Target: 3-oxoacyl-[acyl-carrier protein] reductase from Pseudomonadota.

Target sequence: MNAATAAKAALHLWAKGLSCEVAAQGITVNTIAPGRINSAQVLRRLHPTEESRRDFITRNIPIGYFGEPEDIGHLVAFLVSPLARYITGAVIPVDGGMHFFAH

Starting minibinder: MMTRRILRNLRRTVRGLKRRLRRERIPMVRAAIRQTIAAIEEALRTGRAIHVVKFEGPDGSPAAVYARPAPSTDKPRGEIRREVAEMVRRLYA

Folding the sequences together gives this model.
Amino acid sequence: MNAATAAKAALHLWAKGLSCEVAAQGITVNTIAPGRINSAQVLRRLHPTEESRRDFITRNIPIGYFGEPEDIGHLVAFLVSPLARYITGAVIPVDGGMHFFAH
Amino acid sequence: MMTRRILRNLRRTVRGLKRRLRRERIPMVRAAIRQTIAAIEEALRTGRAIHVVKFEGPDGSPAAVYARPAPSTDKPRGEIRREVAEMVRRLYA
Repeated sequence: MNAATAAKAALHLWAKGLSCEVAAQGITVNTIAPGRINSAQVLRRLHPTEESRRDFITRNIPIGYFGEPEDIGHLVAFLVSPLARYITGAVIPVDGGMHFFAH
Repeated sequence: MMTRRILRNLRRTVRGLKRRLRRERIPMVRAAIRQTIAAIEEALRTGRAIHVVKFEGPDGSPAAVYARPAPSTDKPRGEIRREVAEMVRRLYA
């Protein structure tokens, strides 16, 4: 496991521990892990051609398209509402089924 | 509305986070602790509880902490959605 992966795992464990510490105060703590989000910079820098975008999607994103910023926004709006008061300590991928592990 | 007990417990949590920060060596975790302390201290100053949502940026690092006072029935979800979408656009710009 490389250093970046180890640091991410440590962050997730810390956030989970914190969620337990503050739950009695009515505070929730959750983490969102976005996949590939459609933005001008992503299109320009990472996927400059339609062929590059289609190939990445075919290889990596089971749902078949990039996410939008609003896909994250909908989830956050729910997570900070009274309806989500029982959700804490979660790590929630919003990635269309994308897997970062090649392995 | 936060009670006297909740305020006392939150102050204790901040002290514990500051102690943890002094001994934490992983830069990504240190940054997240600092951001969370700031959010809770803001809640203590305003008297409003908050919900903390952290999300990762494109490289997996912590990119932002969204902190908002505990929702009342009067807070529109559409406003929160739009605020977060704009923040995500900036992070992925």

All structures and outcomes below were predicted computationally, and none was checked by experiment.

## Mutant 1: Phe55Tyr

Introducing Phe55Tyr into the binder left its predicted affinity for the target about unchanged. Phe55, on the binder's first strand, had rested against target Ile32, whereas the more polar tyrosine only grazed target Lys8. The pose shifted: binder His51 and Val52 lost their hydrogen bonds to target Thr28, while binder Tyr66 gained a backbone bond to target Asn30. The starting design remained the running best.

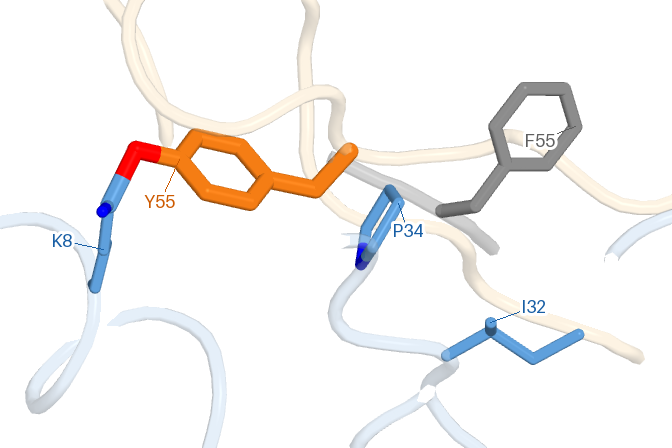
Phe55Tyr, with the old side chain in gray, the new one in orange, and target Lys8, Ile32 and Pro34 in blue. Each close-up shows one of several predicted models, with close polar atoms joined by dashes; the text follows the consensus of the predictions, so the two can differ.

## Mutant 2: Ala93Met

Ala93Met was evaluated next, and the mutant was predicted to bind about as tightly as the running best. The binder's C-terminal alanine had lain at the fringe of target Gln41, and methionine formed a backbone hydrogen bond to that residue. A bond at a potentially mobile chain end may be worth little. The replacement was not kept.

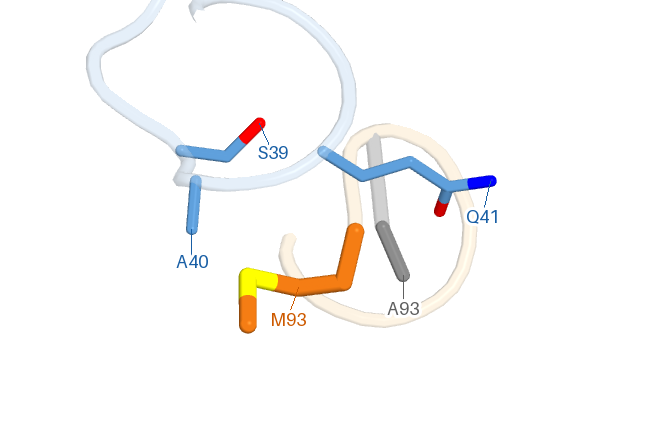
Ala93Met beside target Ser39, Ala40 and Gln41.

## Mutant 3: Met28Ile

Met28Ile against the running best was roughly a tie in predicted binding. In the binder's second helix, methionine had reached target Ala7 and Leu11, while the shorter, branched isoleucine reached only Leu11. Contacts elsewhere were both gained and lost. Either hydrophobic side chain appeared adequate here, and Met28 stayed.

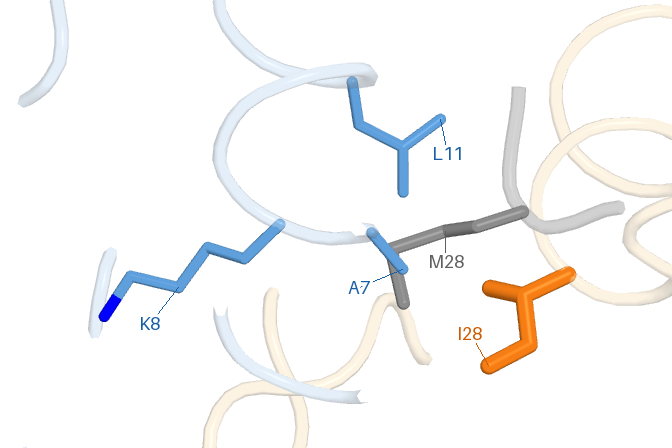
Met28Ile with target Ala7, Lys8 and Leu11.

## Mutant 4: Leu10Val + Ile33Tyr

Leu10Val + Ile33Tyr seemed to leave predicted affinity lower. Binder Leu10, in the first helix, had lain against target Gln25 and Ile27, and binder Ile33, in the second, against target Trp14. The mutant could not be placed reliably, so its contacts were unknown. Valine may have been too short or tyrosine too bulky, but the effects could not be separated. Both were dropped.

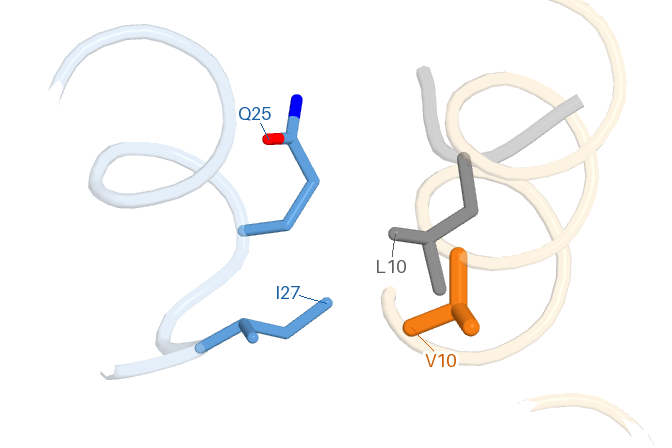
Leu10Val near target Gln25 and Ile27.

## Mutant 5: Ile6Thr + Pro71Thr

Placed in the running best, Ile6Thr + Pro71Thr appeared inconsequential for predicted binding. In the binder's first helix, threonine touched target Gln25 as isoleucine had. Binder Pro71, in a loop, had covered target Val80, Ser81 and Pro82, whereas Thr71 found no lasting partner, suggesting that this loop contact was dispensable. Neither replacement was kept.

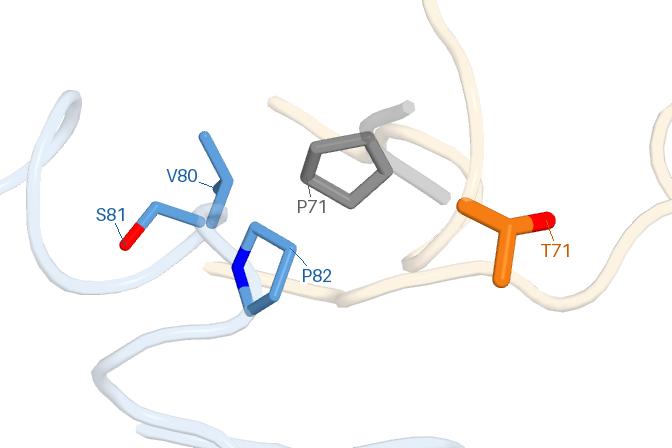
Pro71Thr alongside target Val80, Ser81 and Pro82.

## Mutant 6: Leu17Lys + Ala85Ser

The binder with Leu17Lys + Ala85Ser was a weaker predicted hit than the running best. Binder Leu17, in the first helix, had brushed target Trp14 and Leu18, and binder Ala85, in the third, had sat against target Pro69 and Glu70. No dependable arrangement emerged for the mutant. Both replacements put polar groups near nonpolar surface, so either could have been responsible, and both were discarded.

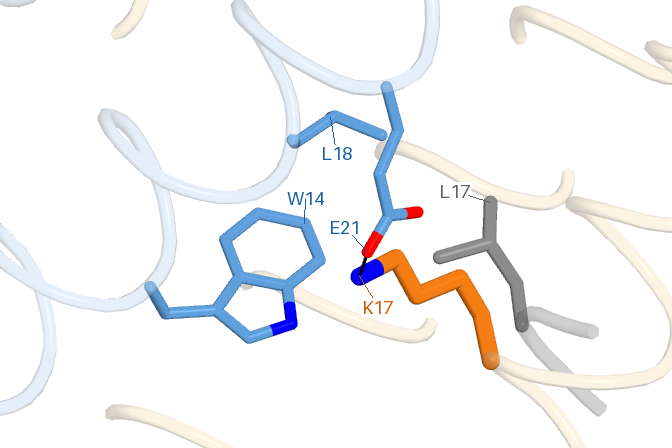
Leu17Lys with target Trp14, Leu18 and Glu21.

## Mutant 7: Arg81Tyr

Introducing Arg81Tyr left the binder's computed affinity essentially unchanged. Arginine, in the third helix, had leaned on target Gly73 and His74. Tyrosine only skimmed target His74 and Ala77, and nearby binder Ile80, Val84 and Ala85 lost some contact. Exchanging one large side chain for another brought no evident benefit, and tyrosine was not adopted.

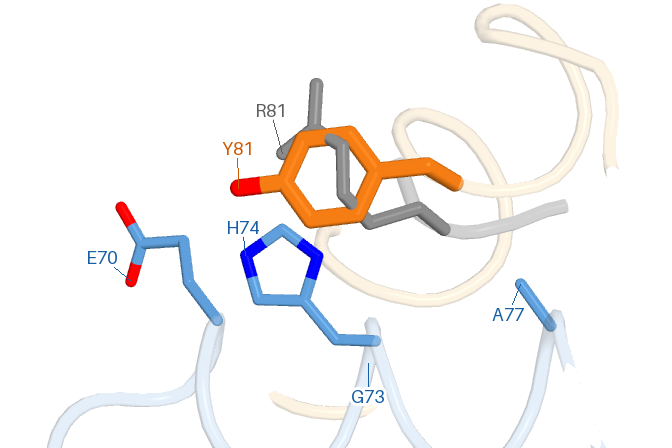
Arg81Tyr opposite target Glu70, Gly73, His74 and Ala77.

## Mutant 8: Met28Trp + Lys54Arg

The pair under evaluation was Met28Trp + Lys54Arg, and it gave a looser predicted binder than the running best. Binder Met28 had contacted target Ala7 and Leu11. Binder Lys54, on the first strand, had lain along target Trp14 while its backbone bonded to target Asn30 and Ile32. The mutant's placement was too uncertain to assign contacts. Either larger side chain might have crowded the interface, and neither was retained.

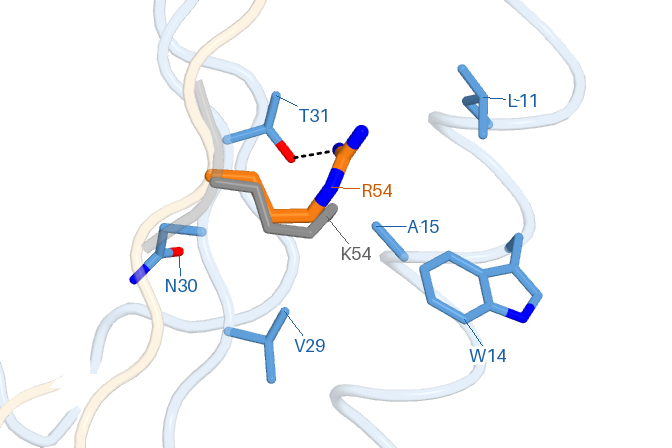
Lys54Arg among target Leu11, Trp14, Ala15, Asn30 and Thr31.

## Mutant 9: Val52Leu + Ala93Arg

Val52Leu + Ala93Arg versus the running best came out about even in modelled binding. Binder Val52, on the first strand, had made backbone hydrogen bonds with target Thr28 and Asn30, but leucine held no consistent contact. Binder Arg93, like alanine, hardly reached target Gln41. The contacts did not explain why losing those bonds cost so little. The running best stood.

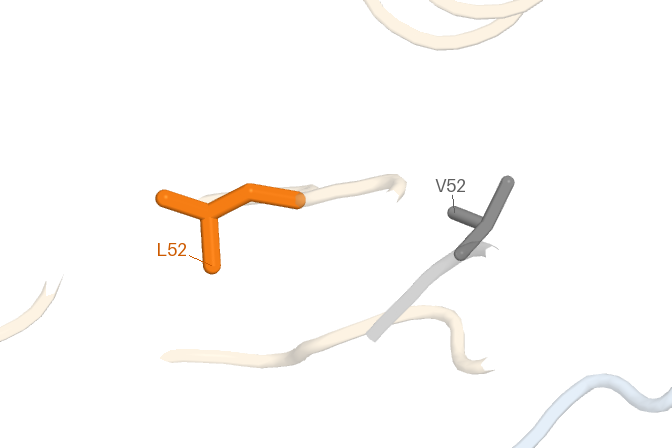
Val52Leu, with the old binder laid onto the new pose and no target residue close enough to draw.

## Mutant 10: Ile6Gln + Arg81Ala

Ile6Gln + Arg81Ala appeared to leave predicted affinity far higher. Binder Gln6 kept the contact with target Gln25 and added a hydrogen bond to the backbone of target Ala24, which isoleucine's side chain cannot make. Binder Ala81 still met target Gly73 and His74, perhaps allowing a closer fit than arginine. Elsewhere, binder Thr13 gained a hydrogen bond to target Glu21, and binder His51 settled against target Thr28. The credit could not be divided, and the pair became the running best.

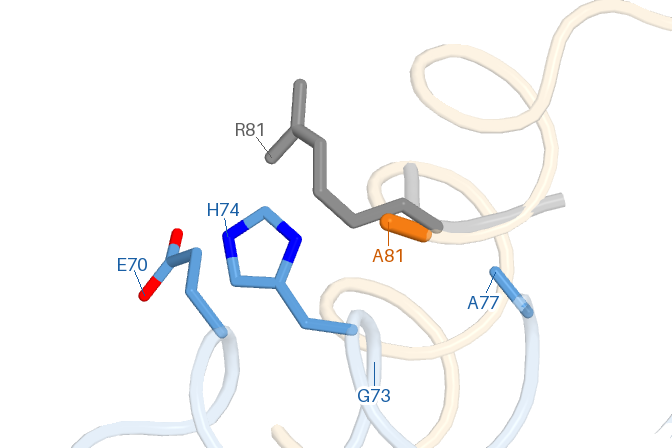
Arg81Ala with target Glu70, Gly73, His74 and Ala77.

## Mutant 11: Gly60Pro

In the running best, Gly60Pro seemed favorable to predicted binding. This binder loop position was marginal to the interface both before, near target Lys8, and after, near target Arg45. Binder Met28 also lost touch with target Ala7, so contacts did not account for the gain. Proline restricts the backbone and may have steadied the loop. It was carried forward.

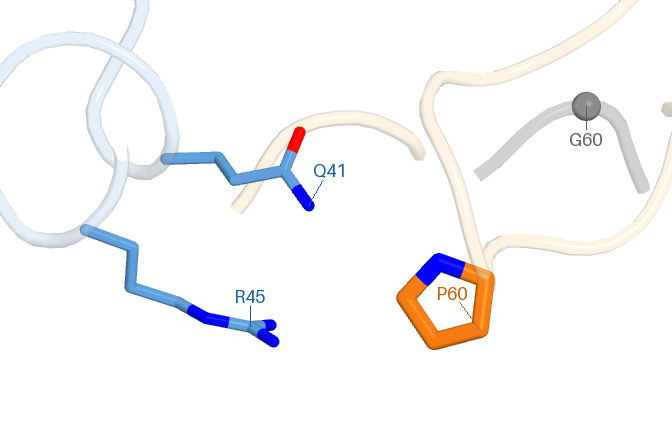
Gly60Pro near target Gln41 and Arg45, with the old binder laid onto the new pose.

## Mutant 12: Gln6Val + Ala81Asn

With Gln6Val + Ala81Asn, the binder was predicted to be a far weaker hit than the running best. Valine still touched target Gln25 but lost the hydrogen bond to target Ala24. Asparagine gave up target Gly73 and His74 and only grazed target Ala77, while binder Val53 lost contact with target Val76. The missing bond, the added bulk at binder position 81, or both may have mattered. Gln6 and Ala81 stayed.

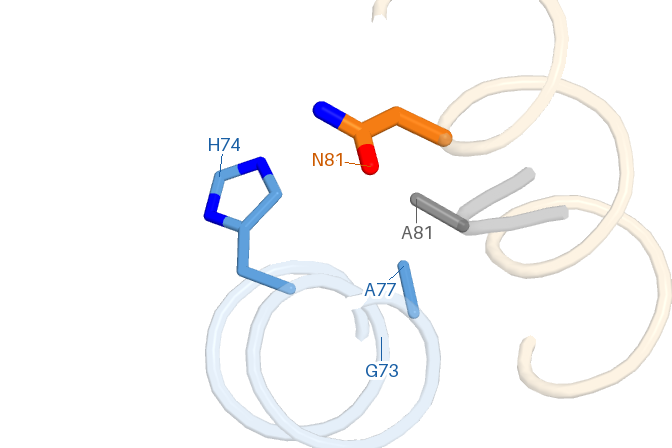
Ala81Asn beside target Gly73, His74 and Ala77.

## Mutant 13: Ala93Asn

Introducing Ala93Asn made no clear difference to expected affinity. The terminal alanine had been loosely near target Ala40, Gln41 and Arg44, and asparagine remained near only Gln41. Its amide found no steady hydrogen-bond partner, and it was not kept.

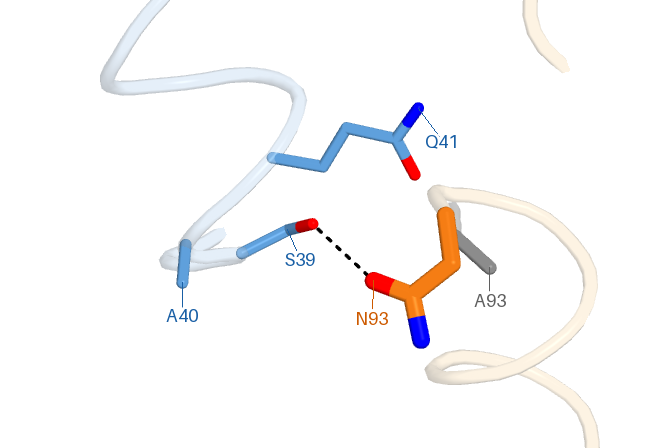
Ala93Asn with target Ser39, Ala40 and Gln41.

## Mutant 14: Leu10Tyr

When Leu10Tyr was evaluated, the mutant was predicted to bind more loosely than the running best. Leucine had rested on target Ile27, and tyrosine reached target Gln25 as well. However, binder Gln6 lost its hold on target Ala24 and Gln25, and binder Thr13 no longer pressed against target Glu21. The larger ring plausibly displaced its neighbors along the first helix. Leu10 was retained.

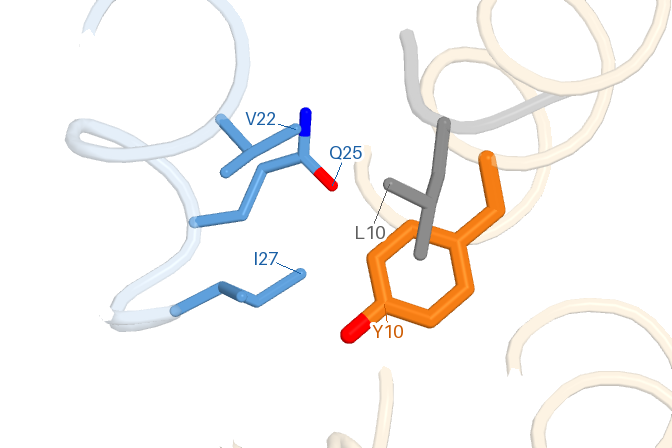
Leu10Tyr near target Val22, Gln25 and Ile27.

## Mutant 15: Lys54Ile

In predicted binding, Lys54Ile against the running best gave the advantage to the mutant. Lysine had contacted target Trp14, Ala15 and Thr31. Isoleucine exchanged Ala15 for target Leu11 and preserved the backbone bonds to target Asn30 and Ile32. Binder Ile50 also gained a backbone bond with target Thr28, extending the strand pairing. An uncharged, beta-branched residue probably suited both the strand and this hydrophobic patch. The mutant became the running best.

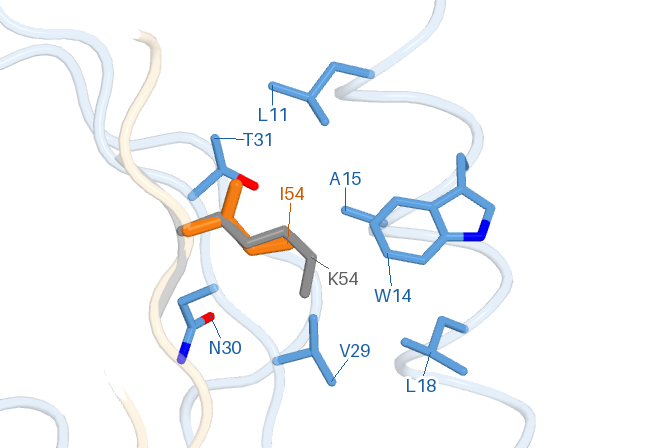
Lys54Ile among target Leu11, Trp14, Ala15, Asn30 and Thr31.

## Mutant 16: Pro27Leu + Ile40Phe

Pro27Leu + Ile40Phe seemed to leave computed affinity about where it was. Both positions lay in the binder's second helix, and neither had consistently engaged the target. Leu27 still did not, but Phe40 reached target Leu18, Val22 and Ile27. The added hydrophobic contact brought no net benefit in this pair, which was set aside.

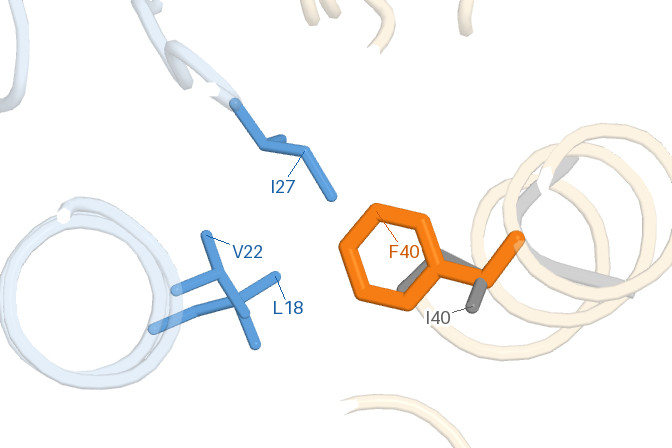
Ile40Phe with target Leu18, Val22 and Ile27.

## Mutant 17: Phe55Ile + Pro71Asp

Added to the running best, Phe55Ile + Pro71Asp appeared favorable to modelled binding. Binder Ile55 kept phenylalanine's contacts with target Ile72 and Val76 but lost target Ile32. Binder Asp71 only brushed target Pro82, where proline had rested. Binder His51 gained contacts with target Thr28 and Leu79 and a hydrogen bond to the backbone of target Ser81. The strand may have seated better, though neither replacement was tested alone. Both were carried forward.

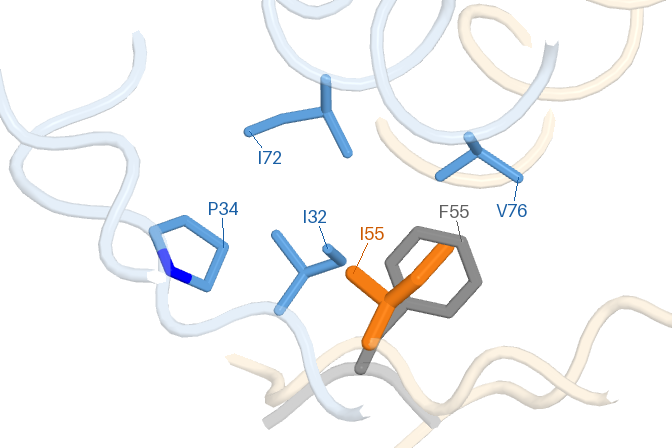
Phe55Ile beside target Ile32, Pro34, Ile72 and Val76.

## Mutant 18: Ile50Ser

The binder with Ile50Ser was predicted to be a hit comparable to the running best. On the first strand, serine lost isoleucine's contact with target Ile27 but kept the backbone bond to target Thr28, and binder Leu10 picked up target Val22. The backbone seemed to matter more than the side chain here. Ile50 stayed.

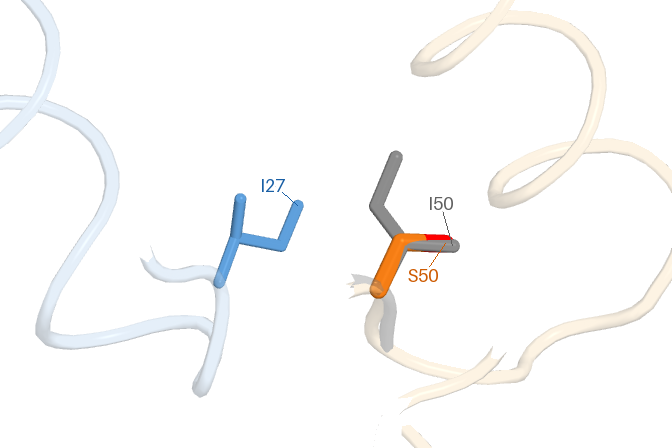
Ile50Ser next to target Ile27.

## Mutant 19: Ala93Ser

Introducing Ala93Ser left predicted affinity much the same. Alanine had made glancing contact with target Ala40 and Gln41, and serine did so only with Gln41. Like the other replacements at the C-terminus, it suggested a position indifferent to side-chain chemistry, and it was not adopted.

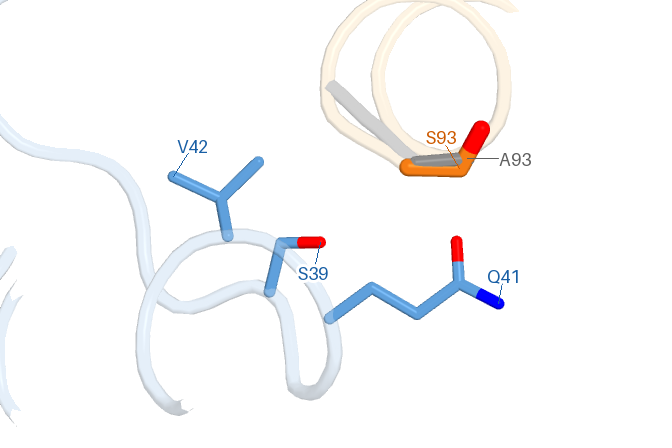
Ala93Ser with target Ser39, Gln41 and Val42.

## The overall best

Mutant 17 ranked best, with a confidently modelled interface and far better predicted binding than the start. It carried Ile6Gln + Lys54Ile + Phe55Ile + Gly60Pro + Pro71Asp + Arg81Ala.

Final sequence: MMTRRQLRNLRRTVRGLKRRLRRERIPMVRAAIRQTIAAIEEALRTGRAIHVVIIEGPDPSPAAVYARPADSTDKPRGEIAREVAEMVRRLYA

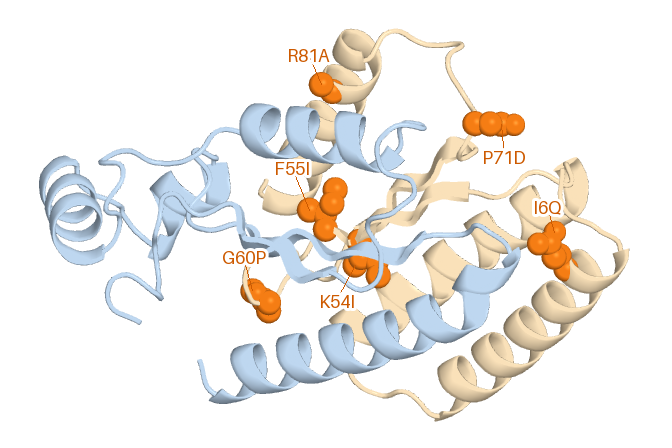
The final complex, with the target in pale blue, the binder in pale orange, and side chains that differ from the start as orange spheres.

## What the predictions favored

The predictions favored a binder whose first strand, through positions 50, 52 and 54 and the adjoining Glu56, paired by its backbone with target Thr28, Asn30 and Ile32. Branched hydrophobic side chains suited both faces of this strand: binder Ile54 toward target Leu11 and Trp14, and binder Val53 and Ile55 toward the surface around target Val76. Binder His51 and Glu56 supplied polar contacts at either end.

Helices flanked the strand. On one side, binder Leu17, Val29 and Ile33 covered the hydrophobic patch around target Leu11 and Trp14, and leucine fitted binder position 10 beside target Ile27. On the other, binder Val84, Ala85 and Val88 lay along the target helix from Pro69 to Val76, and binder Arg89 formed a salt bridge with target Glu70. The largest predicted gain combined a hydrogen-bonding glutamine at binder position 6 with a small alanine at 81. Proline at binder position 60 also helped, with almost no direct contact.

The predictions argued against tyrosine at binder position 10 and, most strongly, against Gln6Val + Ala81Asn. Pairs that included added bulk or charge near target Leu11 and Trp14 also fared worse, although no single replacement in them was isolated. Varying the binder's C-terminal residue offered no predicted advantage.